# Tuning a minibinder against a bacterial DUF2958 protein

The target is a bacterial DUF2958 domain-containing protein, and the binder is a helical minibinder of 70 residues. All structures and binding outcomes here are computed from predicted interfaces, not measured.

Target sequence: MGSQEECEDPILHVKFFTPDGGWTWYVVEGEPLPDRDYLFYGYVIGAEPEWGNFTLSELQSVRGKFNLPVERELWFEPTPFSVIEKRGY

Starting design: SRRRRIERIAAELREILKMEGEERLKRIVELGEKNGVSEETMQEIIKLYEKYSEEDPEEFVKRAAELIAQ

Predicted structure:
Amino acid sequence: MGSQEECEDPILHVKFFTPDGGWTWYVVEGEPLPDRDYLFYGYVIGAEPEWGNFTLSELQSVRGKFNLPVERELWFEPTPFSVIEKRGY
Amino acid sequence: SRRRRIERIAAELREILKMEGEERLKRIVELGEKNGVSEETMQEIIKLYEKYSEEDPEEFVKRAAELIAQ
């Protein structure tokens, strides 16, 4: 029972995606910024998957092929990162 | 015929609505792209999706299929 646990299997709380652009953002945590913006930390899947920071305002500026905005996935439930990692990206 | 085309597109939309999550919207966008819809028409389809897909799925299917088939 006392295994050395991985300290890096955070819970993903929010998912954003482009319906017309092939990008996905998973949010681990965030904090408010001025002007009702937010700074998120999470996992970003675009050309390559990577951990990083991004803001709500940055997400709001993203548009894909049909000029569609980023959507928040309404059916997403809090999910450990390991579950997403195992889905084979 | 146009009516058959609308009916085939409606059937595809009904299958898409059985999915959950991001796959639904991505598949609707792909279906519109496959059928050559304009940016303006795609935006209208997404507005219909947001308004009707949960509350009146058949109204969404009917109106979106007509837009995609035009």
């Amino acid at each position: 029972m006392g295994s050395q646990e991985e300290c890096e299997d955070p819970i993903l709380h929010v998912k954003f995606f482009t319906p017309d652009g092939g990008w996905t953002w998973y949010v681990v945590e965030g904090e408010p910024l001025p002007d009702r913006d937010y700074l998120f930390y999470g996992y970003v899947i675009g050309a390559e998957p990577e951990w990083g920071n991004f803001t709500l305002s940055e997400l709001q500026s993203v548009r894909g092929k049909f000029n569609l905005p980023v959507e928040r996935e309404l059916w997403f439930e809090p999910t450990p990162f390991s579950v997403i990692e195992k889905r084979g990206y | 015929s146009r009516r058959r085309r609308i009916e085939r597109i409606a059937a595809e939309l009904r299958e898409i609505l059985k999915m959950e999550g991001e796959e639904r919207l991505k598949r609707i966008v792909e279906l519109g792209e496959k059928n050559g819809v304009s940016e303006e028409t795609m935006q209208e389809i997404i507005k219909l999706y947001e308004k009707y897909s949960e509350e009146d799925p058949e109204e969404f299917v009917k109106r979106a299929a007509e837009l995609i088939a035009q």

The starting design meets the target with helices 2 and 3. On helix 2, E22 forms a salt bridge with target K15, rests against target F17 and makes a backbone hydrogen bond to target E73, all strand residues. Binder L25 lies against target P19 and E71, and binder K26 against target F17. Further along, V29 touches target loop residues P19, D20 and F66, while binder E33 leans on target F66 and pairs with target K65.

On helix 3, E39 contacts target F66 and hydrogen-bonds to target N67. Binder M42 also meets target F66, binder I46 covers target L68, and binder E50 sits near the like-charged target E71.

Each round is built on and compared with the incumbent, the best design so far. Residues belong to the binder unless marked as the target's.

1. L25M, E39K and Q43N are flagged for a predicted loss of affinity. Methionine replaces the branched leucine against target P19 and E71, lysine reverses the charge beside target F66 and N67, and asparagine shortens a side chain that only grazes that loop. The variant cannot be placed reliably, so a poorer fit at these sites is only an inference. The starting design remains the incumbent.

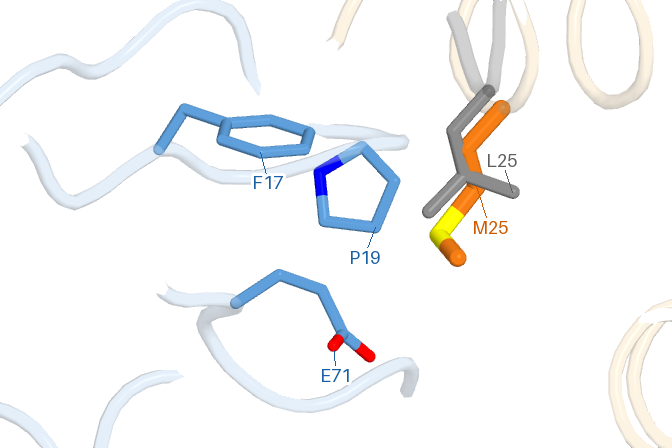
L25M near target F17, P19 and E71, with the old side chain in gray, the new one in orange and target residues in blue. Here and below, any dashes link polar atoms that lie close in one sampled model; the text counts only contacts that most of the models share.

2. The predicted grip of the R24Y, E33I, Q43E variant loosens sharply. In the incumbent, R24 and Q43 hardly reach the target, whereas E33 pairs with target K65. Isoleucine cannot form that salt bridge, which makes it a reasonable suspect, though the new contacts are uncertain.

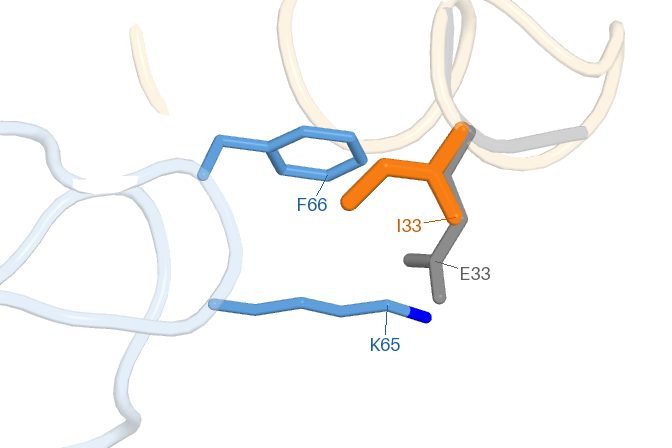
E33I beside target K65 and F66, with the variant laid onto the incumbent's pose.

3. With E22Q and E39D introduced, computed affinity falls. Both changes look conservative, but glutamine removes the charge that pairs with target K15, and aspartate shortens the reach toward target N67. No dependable pose emerges to show which matters more.

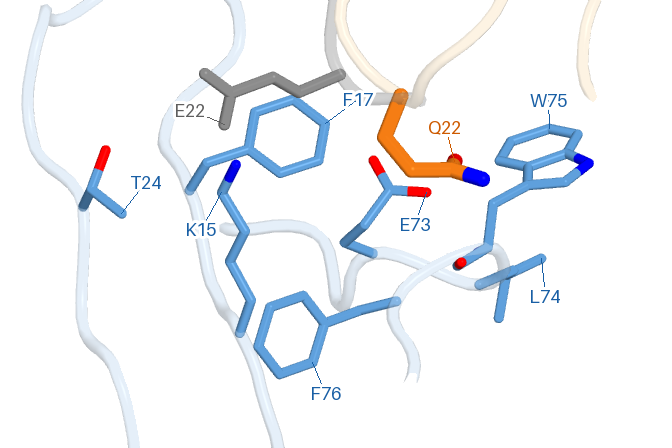
E22Q overlaid on the incumbent's pose, among target residues including K15, F17 and E73.

4. The E39N, M42L mutant is classed as strongly affinity-reducing in the prediction. Both original side chains extend from helix 3 onto target F66. A shorter amide and a branched leucine may fit that ring less well, but the variant's placement is too uncertain to confirm it.

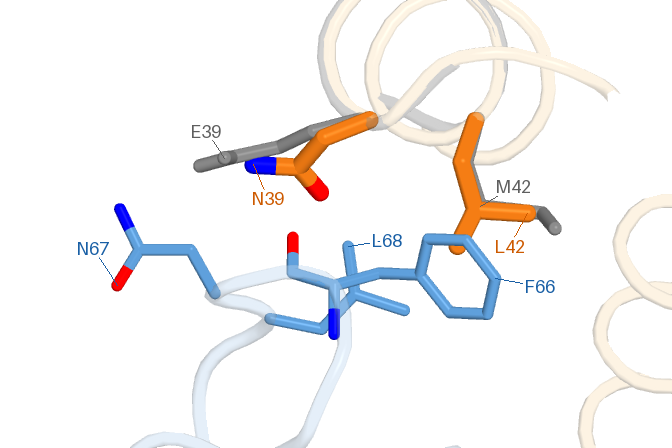
E39N and M42L overlaid on the incumbent's pose, beside target F66, N67 and L68.

5. L25A, E33R and I46L make predicted binding weaker. Alanine removes most of the side chain that meets target P19, arginine brings a positive charge to the position facing target K65, and leucine shifts the branch point beside target L68. Any of these could hurt, and there is no trustworthy pose to separate them.

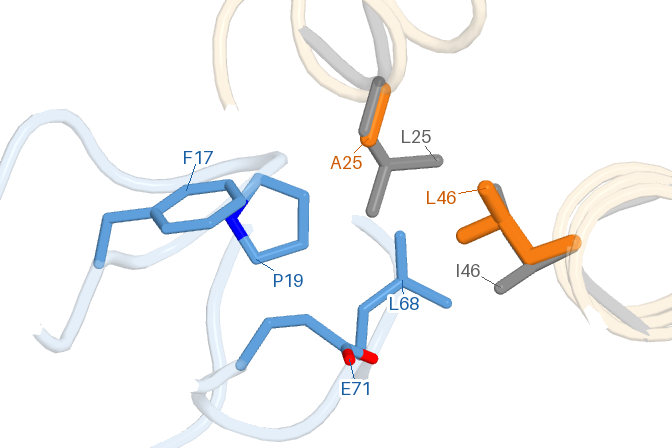
I46L and L25A overlaid on the incumbent's pose, with target F17, P19, L68 and E71.

6. E20R, K26H and E39A are flagged for a predicted gain in affinity. H26 keeps the lysine's contact with target F17, adds target P19 and hydrogen-bonds to the backbone of target T18. A compact ring with polar nitrogens plausibly suits this mix of nonpolar surface and exposed backbone. A39 gives up the hydrogen bond to target N67 but still touches target F66, and nearby Q43 settles against target L68. In a binder loop, R20 now brushes target W75. The three changes carry forward together as the new incumbent.

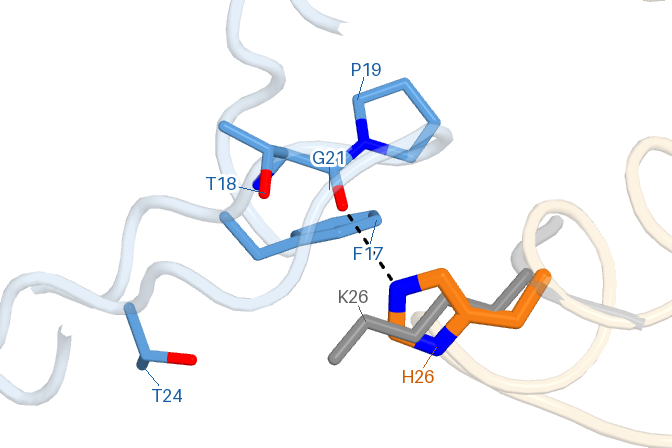
K26H with target F17, T18, P19, G21 and T24.

7. The modelled grip of the E22F, M42L variant loosens greatly. Phenylalanine might seem a natural partner for target F17, but it sacrifices the salt bridge to target K15, while leucine again alters the side chain facing target F66. The binding geometry is unresolved, and either change could be responsible.

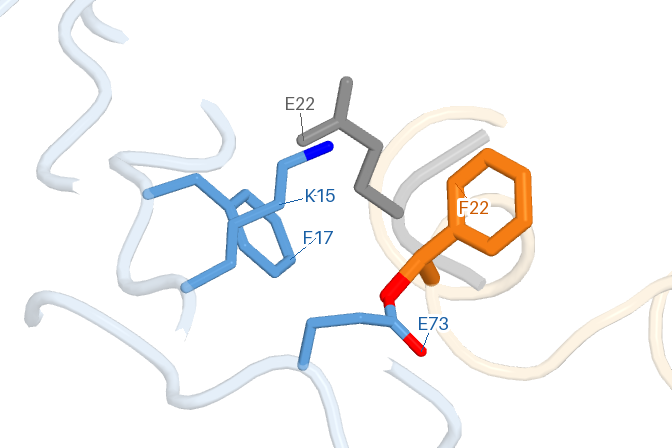
E22F with target K15, F17 and E73.

8. With E22Q, V29I and Q43R introduced, predicted affinity falls steeply. Position 22 loses its charge, and isoleucine adds bulk where valine sits among target P19, D20 and F66. Arginine replaces a glutamine that, in the incumbent, touches target L68 and hydrogen-bonds to the backbone of target F66. Without a reliable pose, crowding and lost polar contacts are both possible explanations.

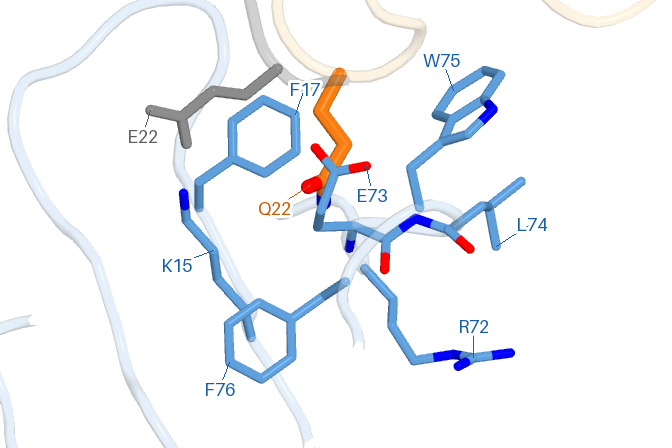
E22Q overlaid on the incumbent's pose, near target residues including K15, F17 and E73.

9. The E30D, E50H mutant is classed as strongly affinity-enhancing in the prediction. On helix 3, E50 holds a negative charge near target E71, whereas H50 hydrogen-bonds to that residue. Exchanging repulsion for attraction is the likeliest explanation. Position 30 has no lasting target contact before or after, although an indirect contribution cannot be excluded. Both changes enter the incumbent.

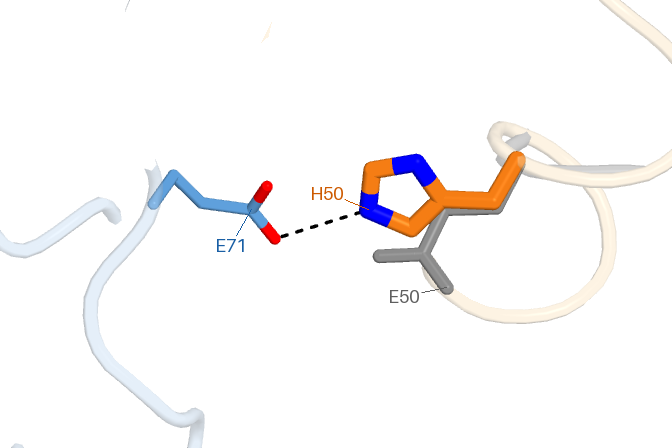
E50H beside target E71.

10. Y49R and S53A make predicted binding stronger. Y49 has no stable partner on the target, but R49 reaches from helix 3 to form a salt bridge with target E71, and H50 loses its hydrogen bond to that residue. This suggests that the carboxylate is better served by a fully charged partner. Position 53 stays off the interface as either serine or alanine. This variant becomes the incumbent.

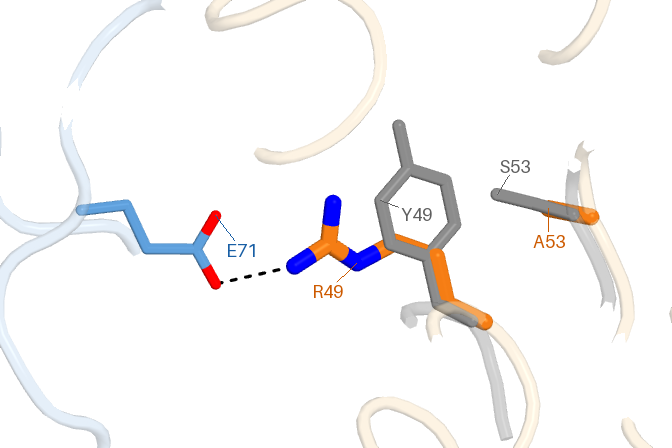
Y49R and S53A with target E71.

11. E33V and I46N are flagged for a large predicted loss of affinity. Valine cannot keep the salt bridge to target K65, and asparagine puts a polar amide where isoleucine covers the nonpolar target L68. Both look like chemical mismatches, though the variant's own contacts cannot be established.

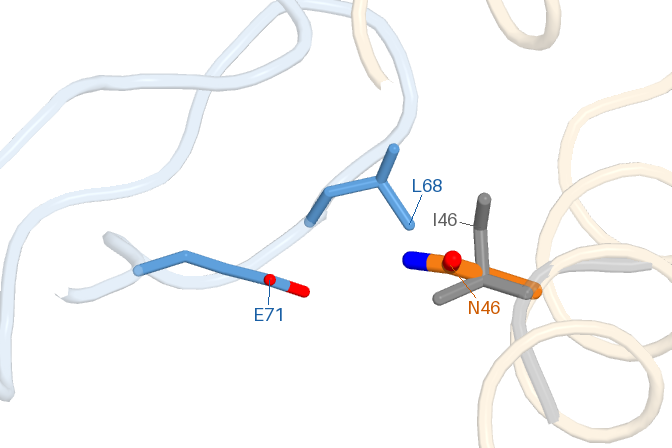
I46N overlaid on the incumbent's pose, with target L68 and E71.

12. The computed grip of the A39G, Q43L variant loosens sharply. Glycine loses most of the contact with target F66 and may also destabilize helix 3. Leucine gives up the glutamine's hydrogen bond to the backbone of target F66. Both L43 and M42 now lie against target L68, but this added nonpolar contact apparently does not compensate.

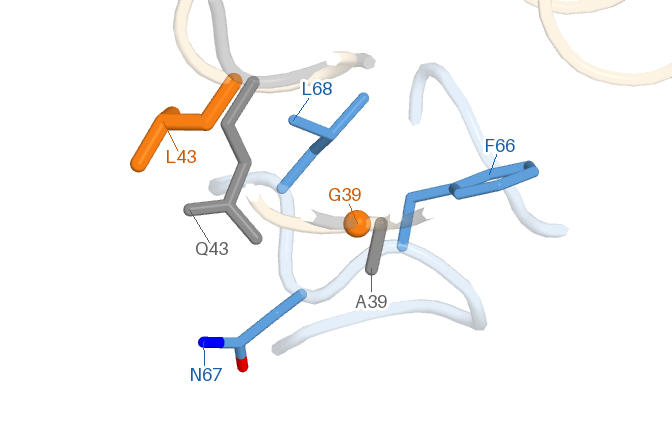
Q43L and A39G beside target F66, N67 and L68.

13. With G21A, E22L and V37E introduced, expected affinity drops a long way. Leucine removes the charge facing target K15. The other changes fall in binder loops, adding a methyl group near target E73 and W75 and an acid near target F66. No pose is dependable, but the result fits the earlier losses in variants lacking E22.

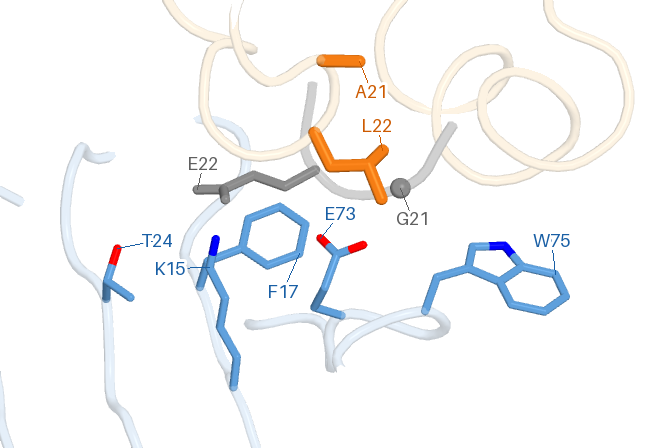
E22L and G21A with target K15, F17, T24, E73 and W75.

14. The E22D, Q43L mutant is classed as strongly affinity-reducing in the prediction. Aspartate keeps the charge but may be too short to pair well with target K15 while lying against target F17. However, the pose is uncertain and Q43L again removes a hydrogen-bonding group, so this round cannot show that length at position 22 is the cause.

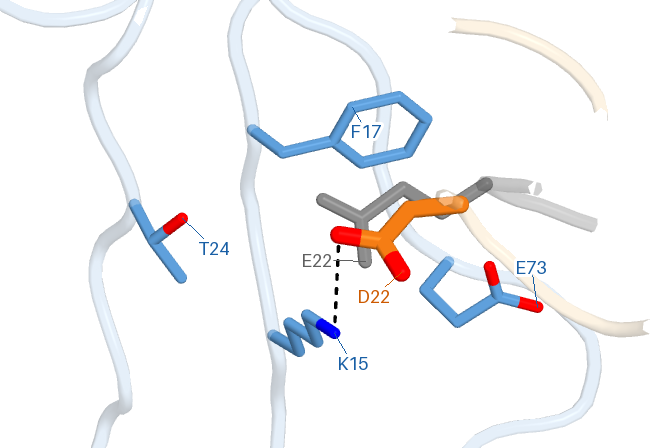
E22D with target K15, F17, T24 and E73.

15. R20Y, G21F and L25F make modelled binding weaker. F21 spreads across target F17, E73, L74 and W75, and binder F25 keeps the leucine's partners. Y20 only skims target W75, on which the incumbent's R20 rests, while R24 gains contact there. Elsewhere, H26 loses target F17, and the salt bridge from R49 to target E71 gives way to a hydrogen bond from H50. The new rings seem to add surface at the expense of more useful interactions.

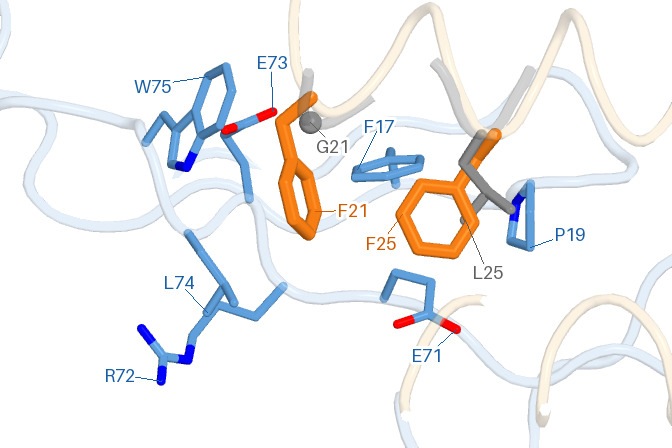
L25F and G21F among target residues including F17, P19, E71, E73 and W75.

16. V37S and I46P are flagged for a large predicted drop in affinity. S37 grazes target F66 as valine does, and P46 still meets target L68, so the contacts do not explain the result. Proline lacks the backbone NH that a helix needs and may distort helix 3.

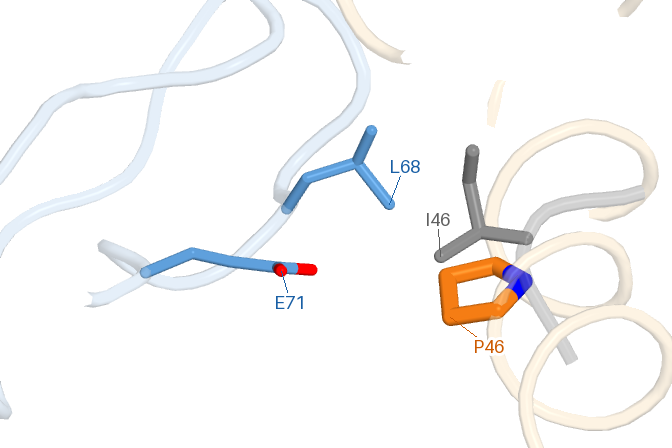
I46P with target L68 and E71.

17. The predicted grip of the R20F, G21H, H26M variant loosens greatly. Methionine cannot reproduce the histidine's hydrogen bond to the backbone of target T18, and the loop near target W75 must accommodate new rings while losing a flexible glycine. These explanations are tentative because the variant has no well-defined placement.

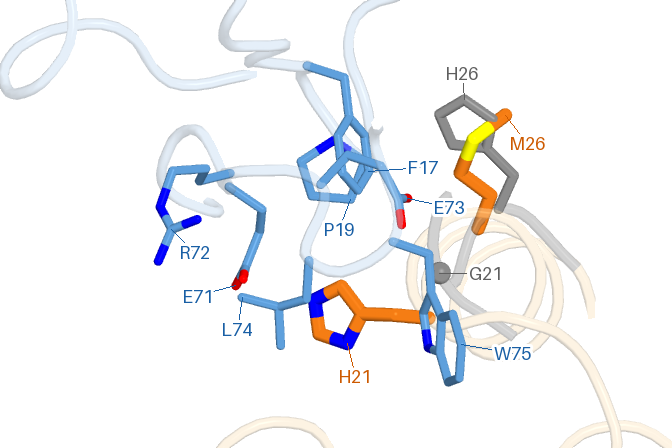
G21H and H26M among target residues including F17, P19, E73 and W75.

18. With R20E and I28L introduced, computed affinity falls. Restoring the original glutamate at position 20 leaves only a glancing contact with target W75, consistent with arginine's tendency to lie against aromatic rings. Position 28 makes no lasting target contact in either form, but it could affect the binder's own packing.

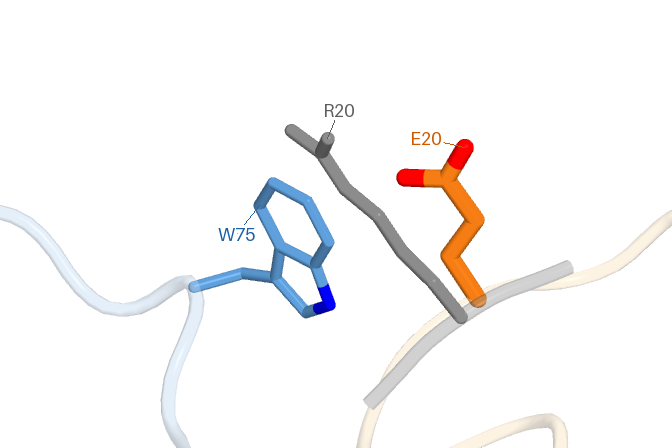
R20E beside target W75.

19. The H26Y, I46V mutant is classed as strongly affinity-reducing in the prediction. Tyrosine retains contact with target F17 and P19 but loses the hydrogen bond to target T18, and binder V29 slips off target P19. The smaller V46 still reaches target L68. A ring alone may therefore be insufficient at position 26, although the valine could share the blame.

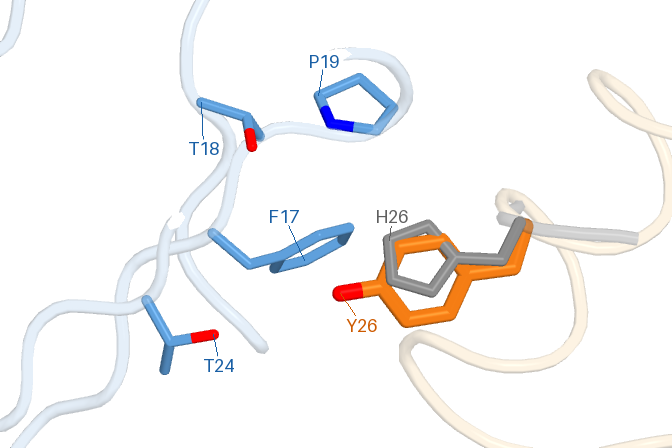
H26Y with target F17, T18, P19 and T24.

The best design overall is the incumbent from round 10, which carries E20R, K26H, E30D, E39A, Y49R, E50H and S53A. It is predicted to bind far better than the starting design, and its interface is modelled with confidence.

Final design: SRRRRIERIAAELREILKMRGEERLHRIVDLGEKNGVSAETMQEIIKLRHKYAEEDPEEFVKRAAELIAQ

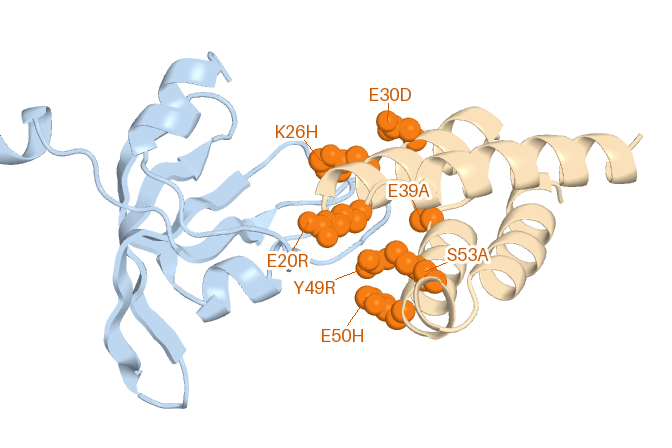
The final complex, with the target in pale blue, the binder in pale orange and side chains that differ from the start as orange spheres.

Every round combines changes, so the target's preferences at single positions remain inferences. The predictions favor a nonpolar center with closely matched shapes: L25 and V29 around target P19, binder A39 and M42 against target F66, and I46 on target L68. Around it they favor complementary charges, with glutamate at 22 for target K15, glutamate at 33 for target K65, and arginine at 49 for target E71, alongside histidine in place of an acid at 50. They also favor side chains that hydrogen-bond to the target's loop backbone, namely histidine at 26 and glutamine at 43, and an arginine at 20 against target W75.

The predictions argue against replacing E22 or E33, trading those backbone hydrogen bonds for nonpolar contact, and loading positions 20 and 21 with aromatic rings. In helix 3, they disfavor glycine at 39, leucine at 42, and a polar residue or proline at 46.